The starting design was a 121-residue nanobody that sat against a largely helical surface of its target, a bacterial EAL domain-containing protein. Every structure and outcome here is a model's prediction, not an experimental result.

Target sequence: MQIKVEVSDELAMRLSSLQEQLPQILELGLREWSADVQSGFSGLADVLEFLANLPTPEEILALKPSEALQQHINNLLEKNRTVGLTPEEERSWQQYEYVEHLVRVAKAKALLKLKEAKE

Starting nanobody: EVQLVESGGRLVRTGGSLRLSCAASGDIRSIISMGWFRQAPGKEREVVAEIFIIGGTTWHADFVKGRFTISRDNAKNTVYLQMNSLKPEDTAVYYCAALTLDPSFELELHWGQGTQVTVSS

The two are predicted to dock like this:
Amino acid sequence: MQIKVEVSDELAMRLSSLQEQLPQILELGLREWSADVQSGFSGLADVLEFLANLPTPEEILALKPSEALQQHINNLLEKNRTVGLTPEEERSWQQYEYVEHLVRVAKAKALLKLKEAKE
Amino acid sequence: EVQLVESGGRLVRTGGSLRLSCAASGDIRSIISMGWFRQAPGKEREVVAEIFIIGGTTWHADFVKGRFTISRDNAKNTVYLQMNSLKPEDTAVYYCAALTLDPSFELELHWGQGTQVTVSS
């Protein structure tokens, strides 16, 4: 059974060398997505969808990564301190930095809203 | 880890002015906001002013509005508290604080060592 999706040119290039592994990559992604529904966000798309649902400031402050994403972040942090990052790990680090920036801004704005409500 | 160093606290007369500085170093990218707290003898620590790093929005407690102003020098990662029209009740140890987002996406508060401000009659 075939499934068609539109992806960025960058993602298409990355996947072109992994076509034999694509079913396994999708299965791993589905497992991570399913595990994170109740326990936290797994990436940028989850955070954007969460924010699009117009959460309360309290819900934004409670926003946390999934266990799987947290383990990945911790691994990158450890490698960055010790042996350094590979080019692939540098890309993962950049994705983490973008998500961290977005969540930091969101929590900052949530805190500001809570301060204004108390006045 | 974030390190905060305050300076500028001293003895000043009622009606006087004073400027406090707080320099941040270390993992400054994790900082959401910086601010000033104060603690007078026998009282709980209370928030005086806060500045959010992204956007530059400031907040001041009602008891200092119109008299104290928080500001930031982005190039030096330094925040300032300009204190005007000082009163004896402003006498306290003033602490710089930074609110950070740790790698677990939890908020964490970091403190400086404090600087003594004394306002005499």

Numbering runs sequentially along each chain, without an antibody scheme. In the binder's CDR3, Phe105 nestled among target Phe41, Pro65, Tyr96, Glu100 and Val103, while binder Leu101 lay along the helix from target Glu100 to Lys107. CDR1 met target Arg104 and Ala108. CDR2 followed the helix onward, with binder Glu50 forming a salt bridge to target Lys115.

## Mutant 1: Phe52Tyr

Binder Phe52 rested against target Ala108, Leu111 and Leu112. When Phe52Tyr was examined, predicted binding was enhanced, and this mutant became the baseline, the design to build on and beat.

Tyrosine kept both leucine contacts but gave up Ala108, and binder Lys65 lost its salt bridge to target Glu119. These contacts do not explain the gain.

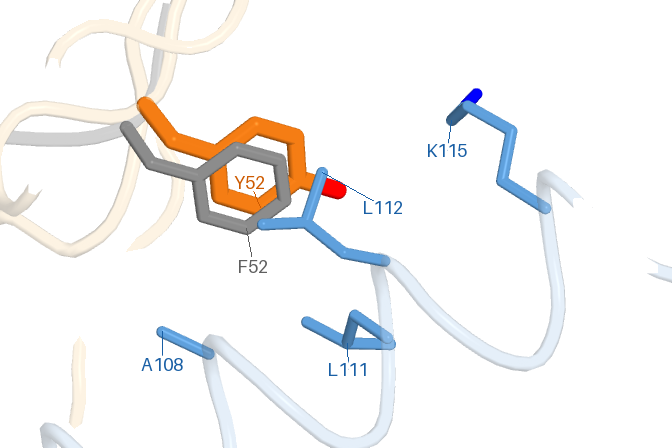
Phe52Tyr beside target Ala108, Leu111, Leu112 and Lys115, with the old side chain gray, the new one orange and target residues blue. Here and below, any dashes link polar atoms that lie close in one sampled model; some don't hold up in repeat predictions, and the text doesn't count them.

## Mutant 2: Arg29Asn, Tyr52Val, Leu101Asn

Binder Arg29 formed a salt bridge with target Glu97 and a backbone hydrogen bond to Arg104. Binder Tyr52 covered target Leu111 and Leu112, and binder Leu101 met target Glu100, Val103 and Arg104. The computed verdict on replacing all three was a large loss.

No reliable pose emerged. The smaller or more polar replacements probably covered the helix poorly.

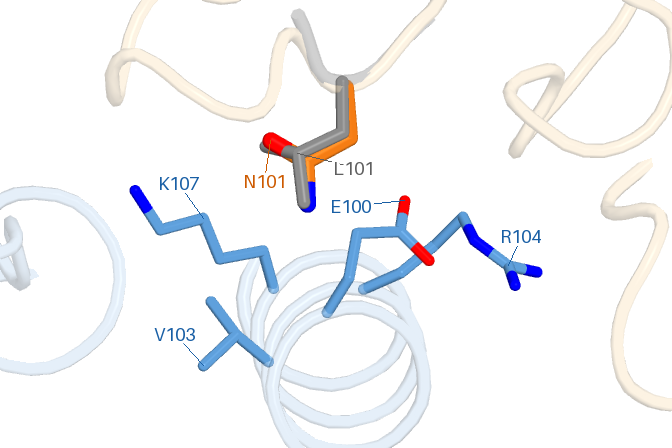
Leu101Asn, overlaid on the earlier pose, near target Glu100, Val103, Arg104 and Lys107.

## Mutant 3: Tyr52Phe, Ile54Val, Pro103Gly

Binder Tyr52 touched the target's leucine pair, binder Ile54 touched target Val105, and binder Pro103 met target Leu77 while making a backbone hydrogen bond to Gln70. Given these mutations, the nanobody was expected to bind far worse.

Its placement was uncertain. Glycine leaves no side chain for target Leu77 and may have loosened CDR3, though its effect was not isolated.

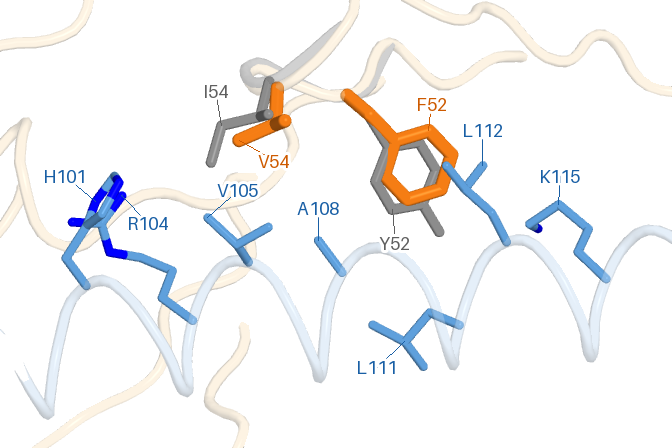
Tyr52Phe and Ile54Val, overlaid on the earlier pose, near target Val105, Leu111 and Leu112.

## Mutant 4: Ile54Val, Thr57Arg, Phe105Trp

Binder Ile54 and Thr57 leaned on target Val105 and Leu112 respectively, and binder Phe105 occupied the pocket around target Tyr96. According to the prediction, this mutant bound far worse than the baseline.

With three simultaneous mutations and no dependable structure, this result alone could not identify the cause.

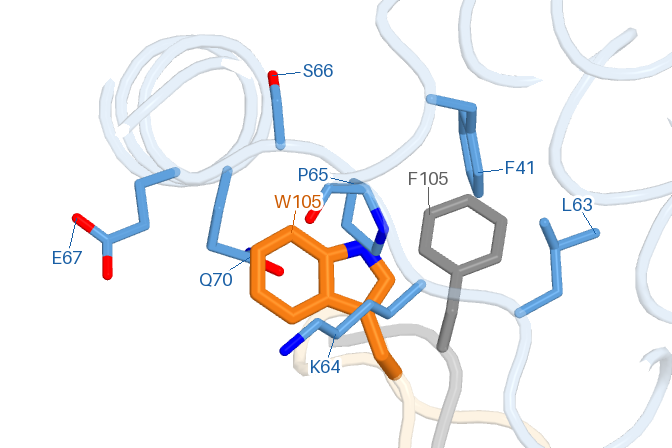
Phe105Trp, overlaid on the earlier pose, near target Phe41, Leu63, Lys64 and Pro65.

## Mutant 5: Trp59Tyr, Phe105Asp

Binder Trp59 lay against target Lys115 and hydrogen-bonded to Glu119, while binder Phe105 sat in its largely hydrophobic pocket. The two mutations were predicted to be strongly detrimental to binding.

The model found no convincing arrangement. Burying a charged aspartate in place of an aromatic ring is a plausible cause, although Trp59Tyr may have contributed.

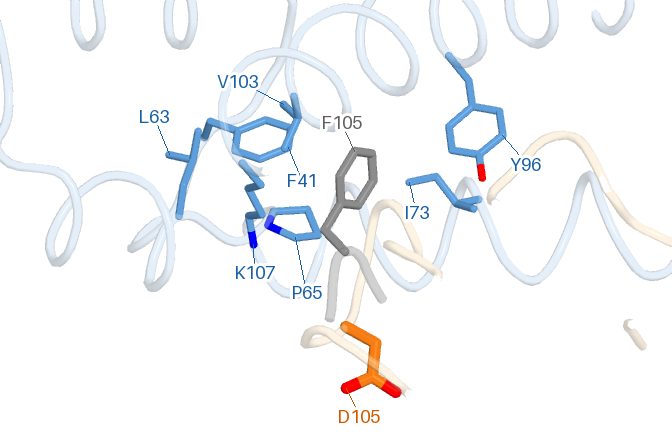
Phe105Asp, overlaid on the earlier pose, near target Phe41, Pro65, Tyr96 and Val103.

## Mutant 6: Arg29Tyr, Leu99Trp, Ser104Asn

Binder Arg29 engaged target Glu97 and Arg104. Binder Leu99 only grazed target Leu111, as binder Ser104 did target Pro65 and Gln70. With all three mutated, modelled binding was greatly diminished.

The pose was unresolved. Losing the arginine's charge or crowding in a tryptophan could each have hurt.

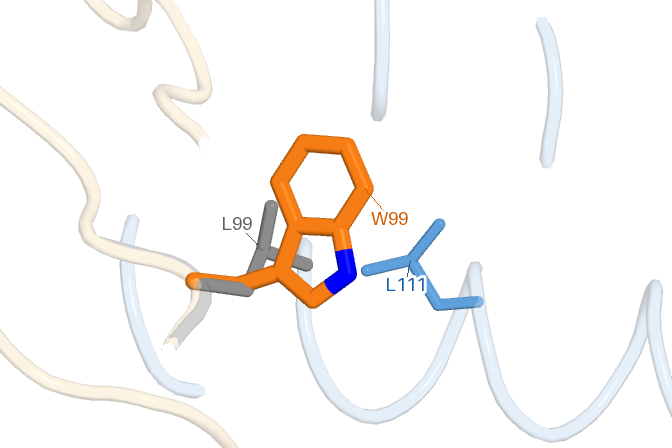
Leu99Trp, overlaid on the earlier pose, near target Leu111.

## Mutant 7: Leu101Asp

Binder Leu101 lay across target Glu100, Val103 and Arg104. For Leu101Asp alone, the predicted verdict was a heavy loss.

No trustworthy pose remained. Aspartate probably removed hydrophobic packing while placing a negative charge beside target Glu100, a cost the nearby target Arg104 apparently could not offset.

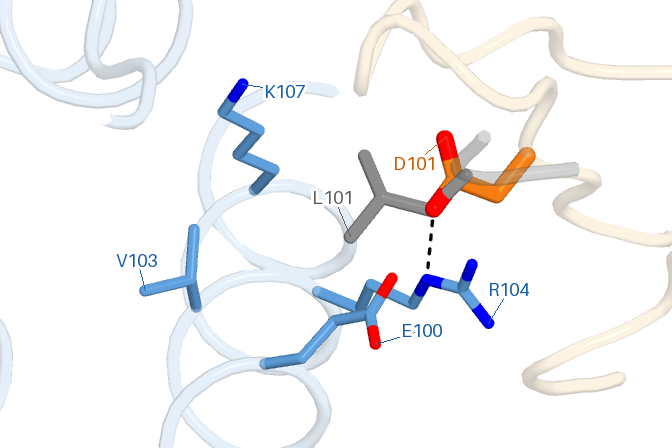
Leu101Asp beside target Glu100, Val103, Arg104 and Lys107.

## Mutant 8: Ser33Ala, Tyr52Phe, Thr57Arg

Binder Ser33 had no steady target contact, whereas binder Tyr52 and Thr57 both touched target Leu112. With these mutations, the nanobody was expected to bind much worse.

It could not be placed reliably. Thr57Arg had now appeared in two large losses, suggesting that a long, charged side chain fits poorly beside target Leu112.

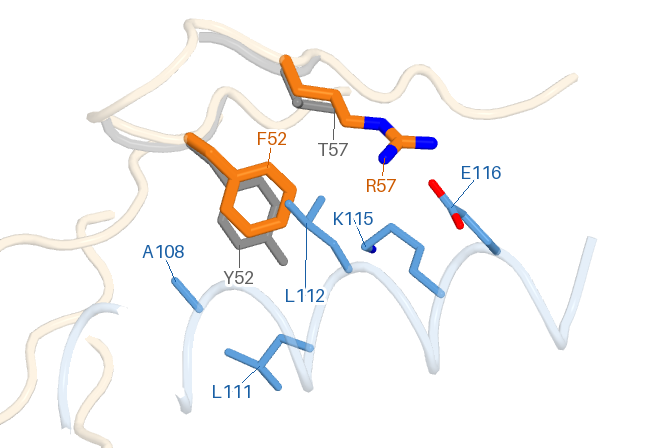
Tyr52Phe and Thr57Arg, overlaid on the earlier pose, near target Leu111, Leu112, Lys115 and Glu116.

## Mutant 9: Leu101Gln, Phe105Glu

Binder Leu101 and Phe105 both pressed against target Glu100 and Val103. The prediction had this mutant binding far worse than the baseline.

There was no clear pose. Making two hydrophobic anchors polar, one of them acidic near target Glu100, likely undermined the CDR3 interface.

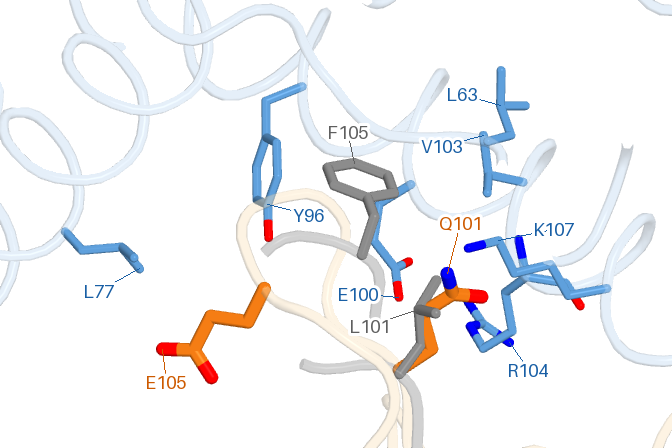
Leu101Gln and Phe105Glu, overlaid on the earlier pose, near target Tyr96, Glu100, Val103 and Arg104.

## Mutant 10: Ile32Val, Pro103Arg, Phe105Trp

Binder Ile32 touched target Arg104 and Ala108, binder Pro103 met target Gln70 and Leu77, and binder Phe105 occupied the pocket. Together the mutations were predicted to benefit binding, and all three entered the baseline.

Val32 kept the same partners. Arg103 retained the proline's contacts, reached target Ile73 and Trp93, and formed a salt bridge with Glu100. Trp105 added target Val47, Leu63, Lys64 and Leu69 and hydrogen-bonded to Tyr96, while binder Ser104 gained a hydrogen bond to target Gln70.

A fuller pocket and a matched charge plausibly shared the credit. Tryptophan's fit here also made it a less likely culprit in mutant 4.

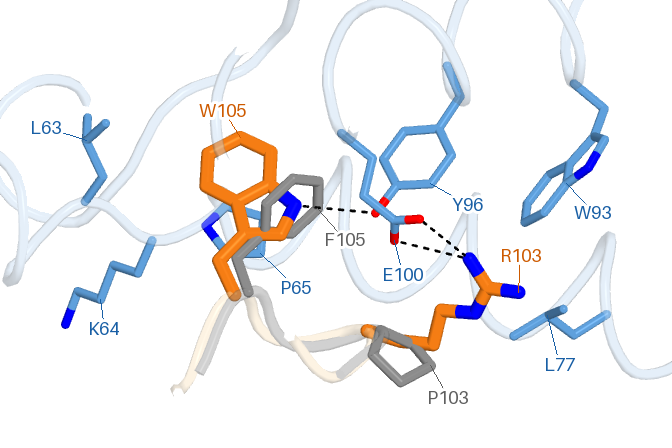
Pro103Arg and Phe105Trp among target Leu63, Lys64, Pro65, Leu77, Trp93, Tyr96 and Glu100.

## Mutant 11: Ile54Val, Asp102Thr

Binder Ile54 now touched target His101 and Val105, and binder Asp102 brushed target Glu100. This pair of mutations enhanced predicted binding and was carried forward.

Val54 kept only target Val105, and Thr102 still just skimmed target Glu100. The contacts show no obvious gain, but removing an acid near that glutamate may have eased repulsion.

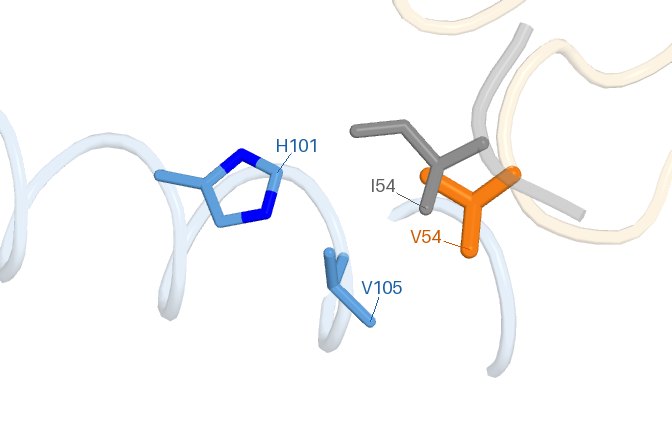
Ile54Val beside target His101 and Val105.

## Mutant 12: Glu50Asp, Thr57Val, Leu99Phe

Binder Glu50 paired with target Lys115, binder Thr57 touched target Leu112, and binder Leu99 grazed target Leu111. The computed verdict on this trio was a large loss.

The model settled on no pose. The shorter aspartate may have fallen short of the lysine, or phenylalanine may have crowded binder position 99.

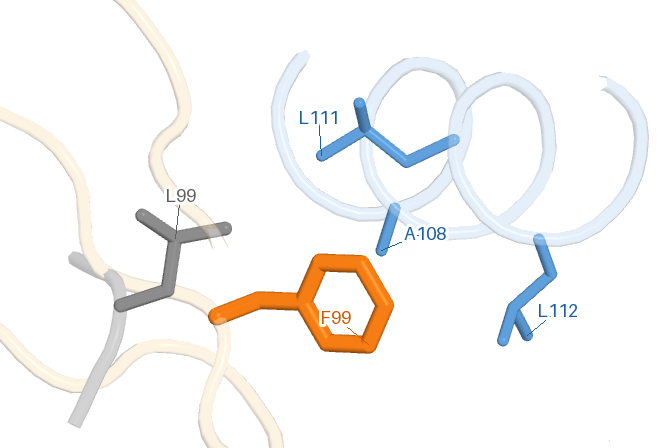
Leu99Phe beside target Ala108, Leu111 and Leu112.

## Mutant 13: Ser33Val, Thr57Ala, Leu99Val

Of these binder residues, only Thr57 made a firm contact, with target Leu112. Given the three mutations, the nanobody was expected to bind better, and it became the baseline.

Ala57 still met target Leu112, binder Val33 lightly touched target Leu111, and binder Val99 had no steady contact. Binder Ile53 newly rested on target Arg104. Smaller side chains at 57 and 99 perhaps let CDR2 settle closer.

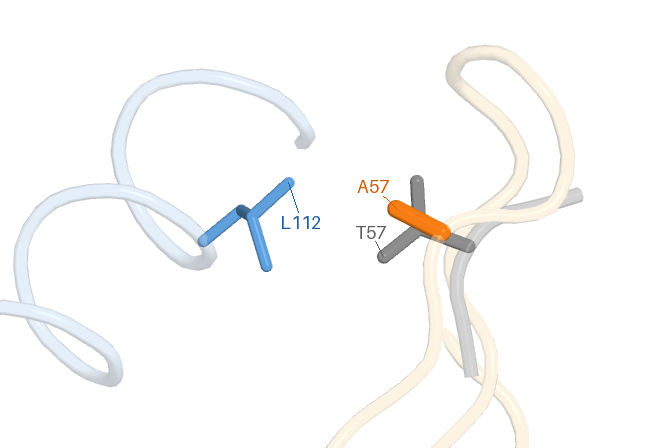
Thr57Ala beside target Leu112.

## Mutant 14: Glu50Lys

Binder Glu50 still held its salt bridge to target Lys115. According to the prediction, the Glu50Lys mutant bound far worse than the baseline.

The two lysines hardly met. Binder Ile53 lost target Arg104, and binder Val54 lost target Ala108 and Lys109. Turning attraction into repulsion probably loosened CDR2.

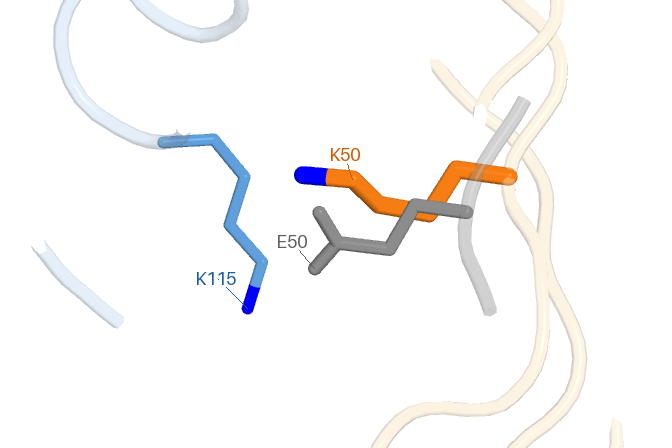
Glu50Lys beside target Lys115.

## Mutant 15: Tyr52Met, Trp59Glu, Leu107Gln

Binder Tyr52 and Leu107 both touched target Leu111, and binder Trp59 lay along target Lys115. The combination was predicted to be highly detrimental to binding.

No credible pose was found. Although glutamate could in principle pair with the lysine, losing two aromatic rings and a leucine likely cost too much packing.

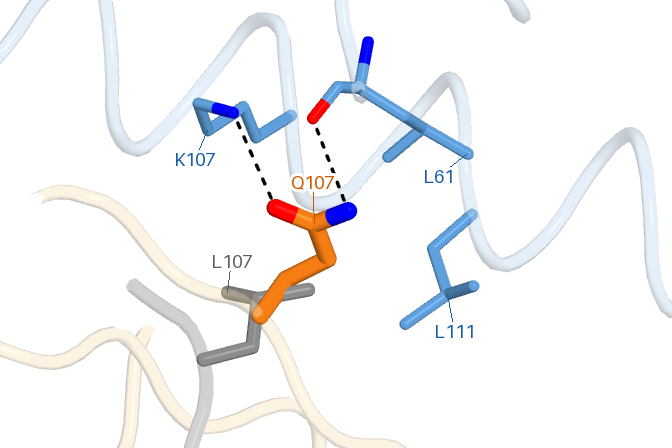
Leu107Gln beside target Leu61, Lys107 and Leu111.

## Mutant 16: Leu107Ile

Binder Leu107 rested on target Leu111. When Leu107Ile was examined, modelled binding was sharply diminished.

Isoleucine touched target Lys107 instead, and binder Ile53 and Val54 lost the same contacts as in mutant 14. These side chains are isomers, so shape probably mattered: isoleucine branches closer to the backbone.

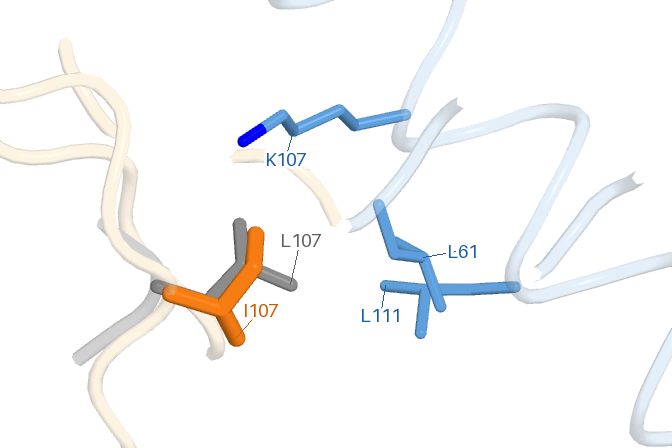
Leu107Ile beside target Leu61, Lys107 and Leu111.

## Mutant 17: Val32Asp

Binder Val32 sat against target Arg104 and Ala108. The predicted verdict on Val32Asp was a large loss.

Aspartate kept both neighbours but formed no salt bridge with the arginine. Binder Leu107 gained target Lys107, while the same Ile53 and Val54 contacts vanished again. The site apparently favored a nonpolar side chain despite the nearby positive charge.

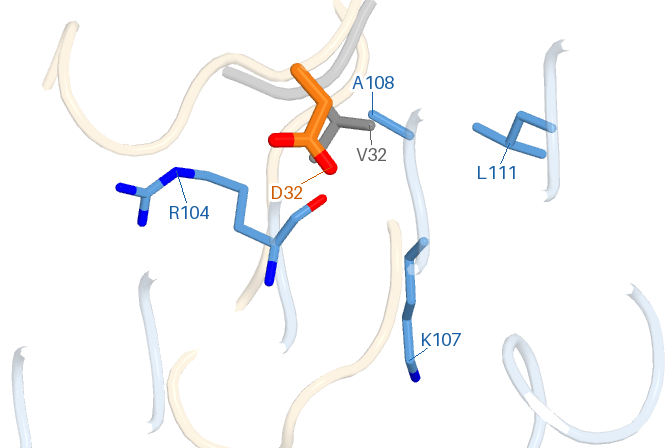
Val32Asp beside target Arg104, Lys107, Ala108 and Leu111.

## What this target wants

The best design was mutant 13, predicted to bind far better than the start, with a confidently modelled interface. It carried Ile32Val, Ser33Val, Phe52Tyr, Ile54Val, Thr57Ala, Leu99Val, Asp102Thr, Pro103Arg and Phe105Trp.

Final nanobody: EVQLVESGGRLVRTGGSLRLSCAASGDIRSIVVMGWFRQAPGKEREVVAEIYIVGGATWHADFVKGRFTISRDNAKNTVYLQMNSLKPEDTAVYYCAAVTLTRSWELELHWGQGTQVTVSS

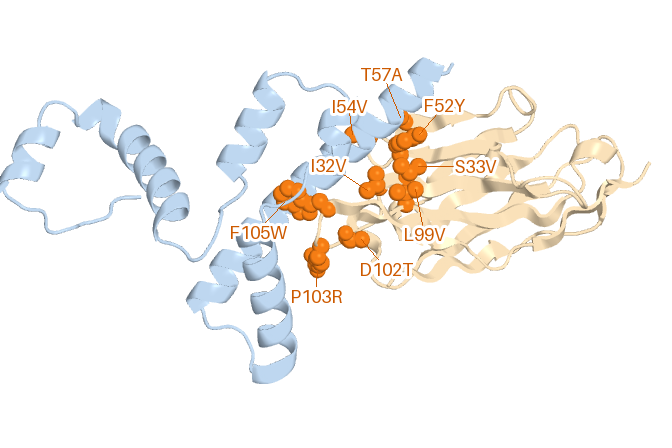
The final complex, with the target pale blue, the binder pale orange and side chains that differ from the start as orange spheres.

In the binder's CDR3, the predictions favored a large aromatic at 105 for the pocket around target Tyr96 and an arginine at 103 to pair with target Glu100, though these arrived together. They also favored leucines at binder positions 101 and 107. Farther along the helix, they favored a nonpolar residue at binder 32, tyrosine at 52 over target Leu111 and Leu112, and glutamate at 50 facing target Lys115, with binder Trp59 alongside. Compact residues at binder 54, 57 and 99 and a neutral one at 102 did well, but only in combinations.

The predictions argued against acids at binder 32 or 101, charge reversal at 50, and even isoleucine at 107. Less directly, they discouraged acids at 105, arginine at 57 and bulky aromatics at 99. Overall, they favored a close-fitting hydrophobic surface, with charges placed where they could reach an opposite partner.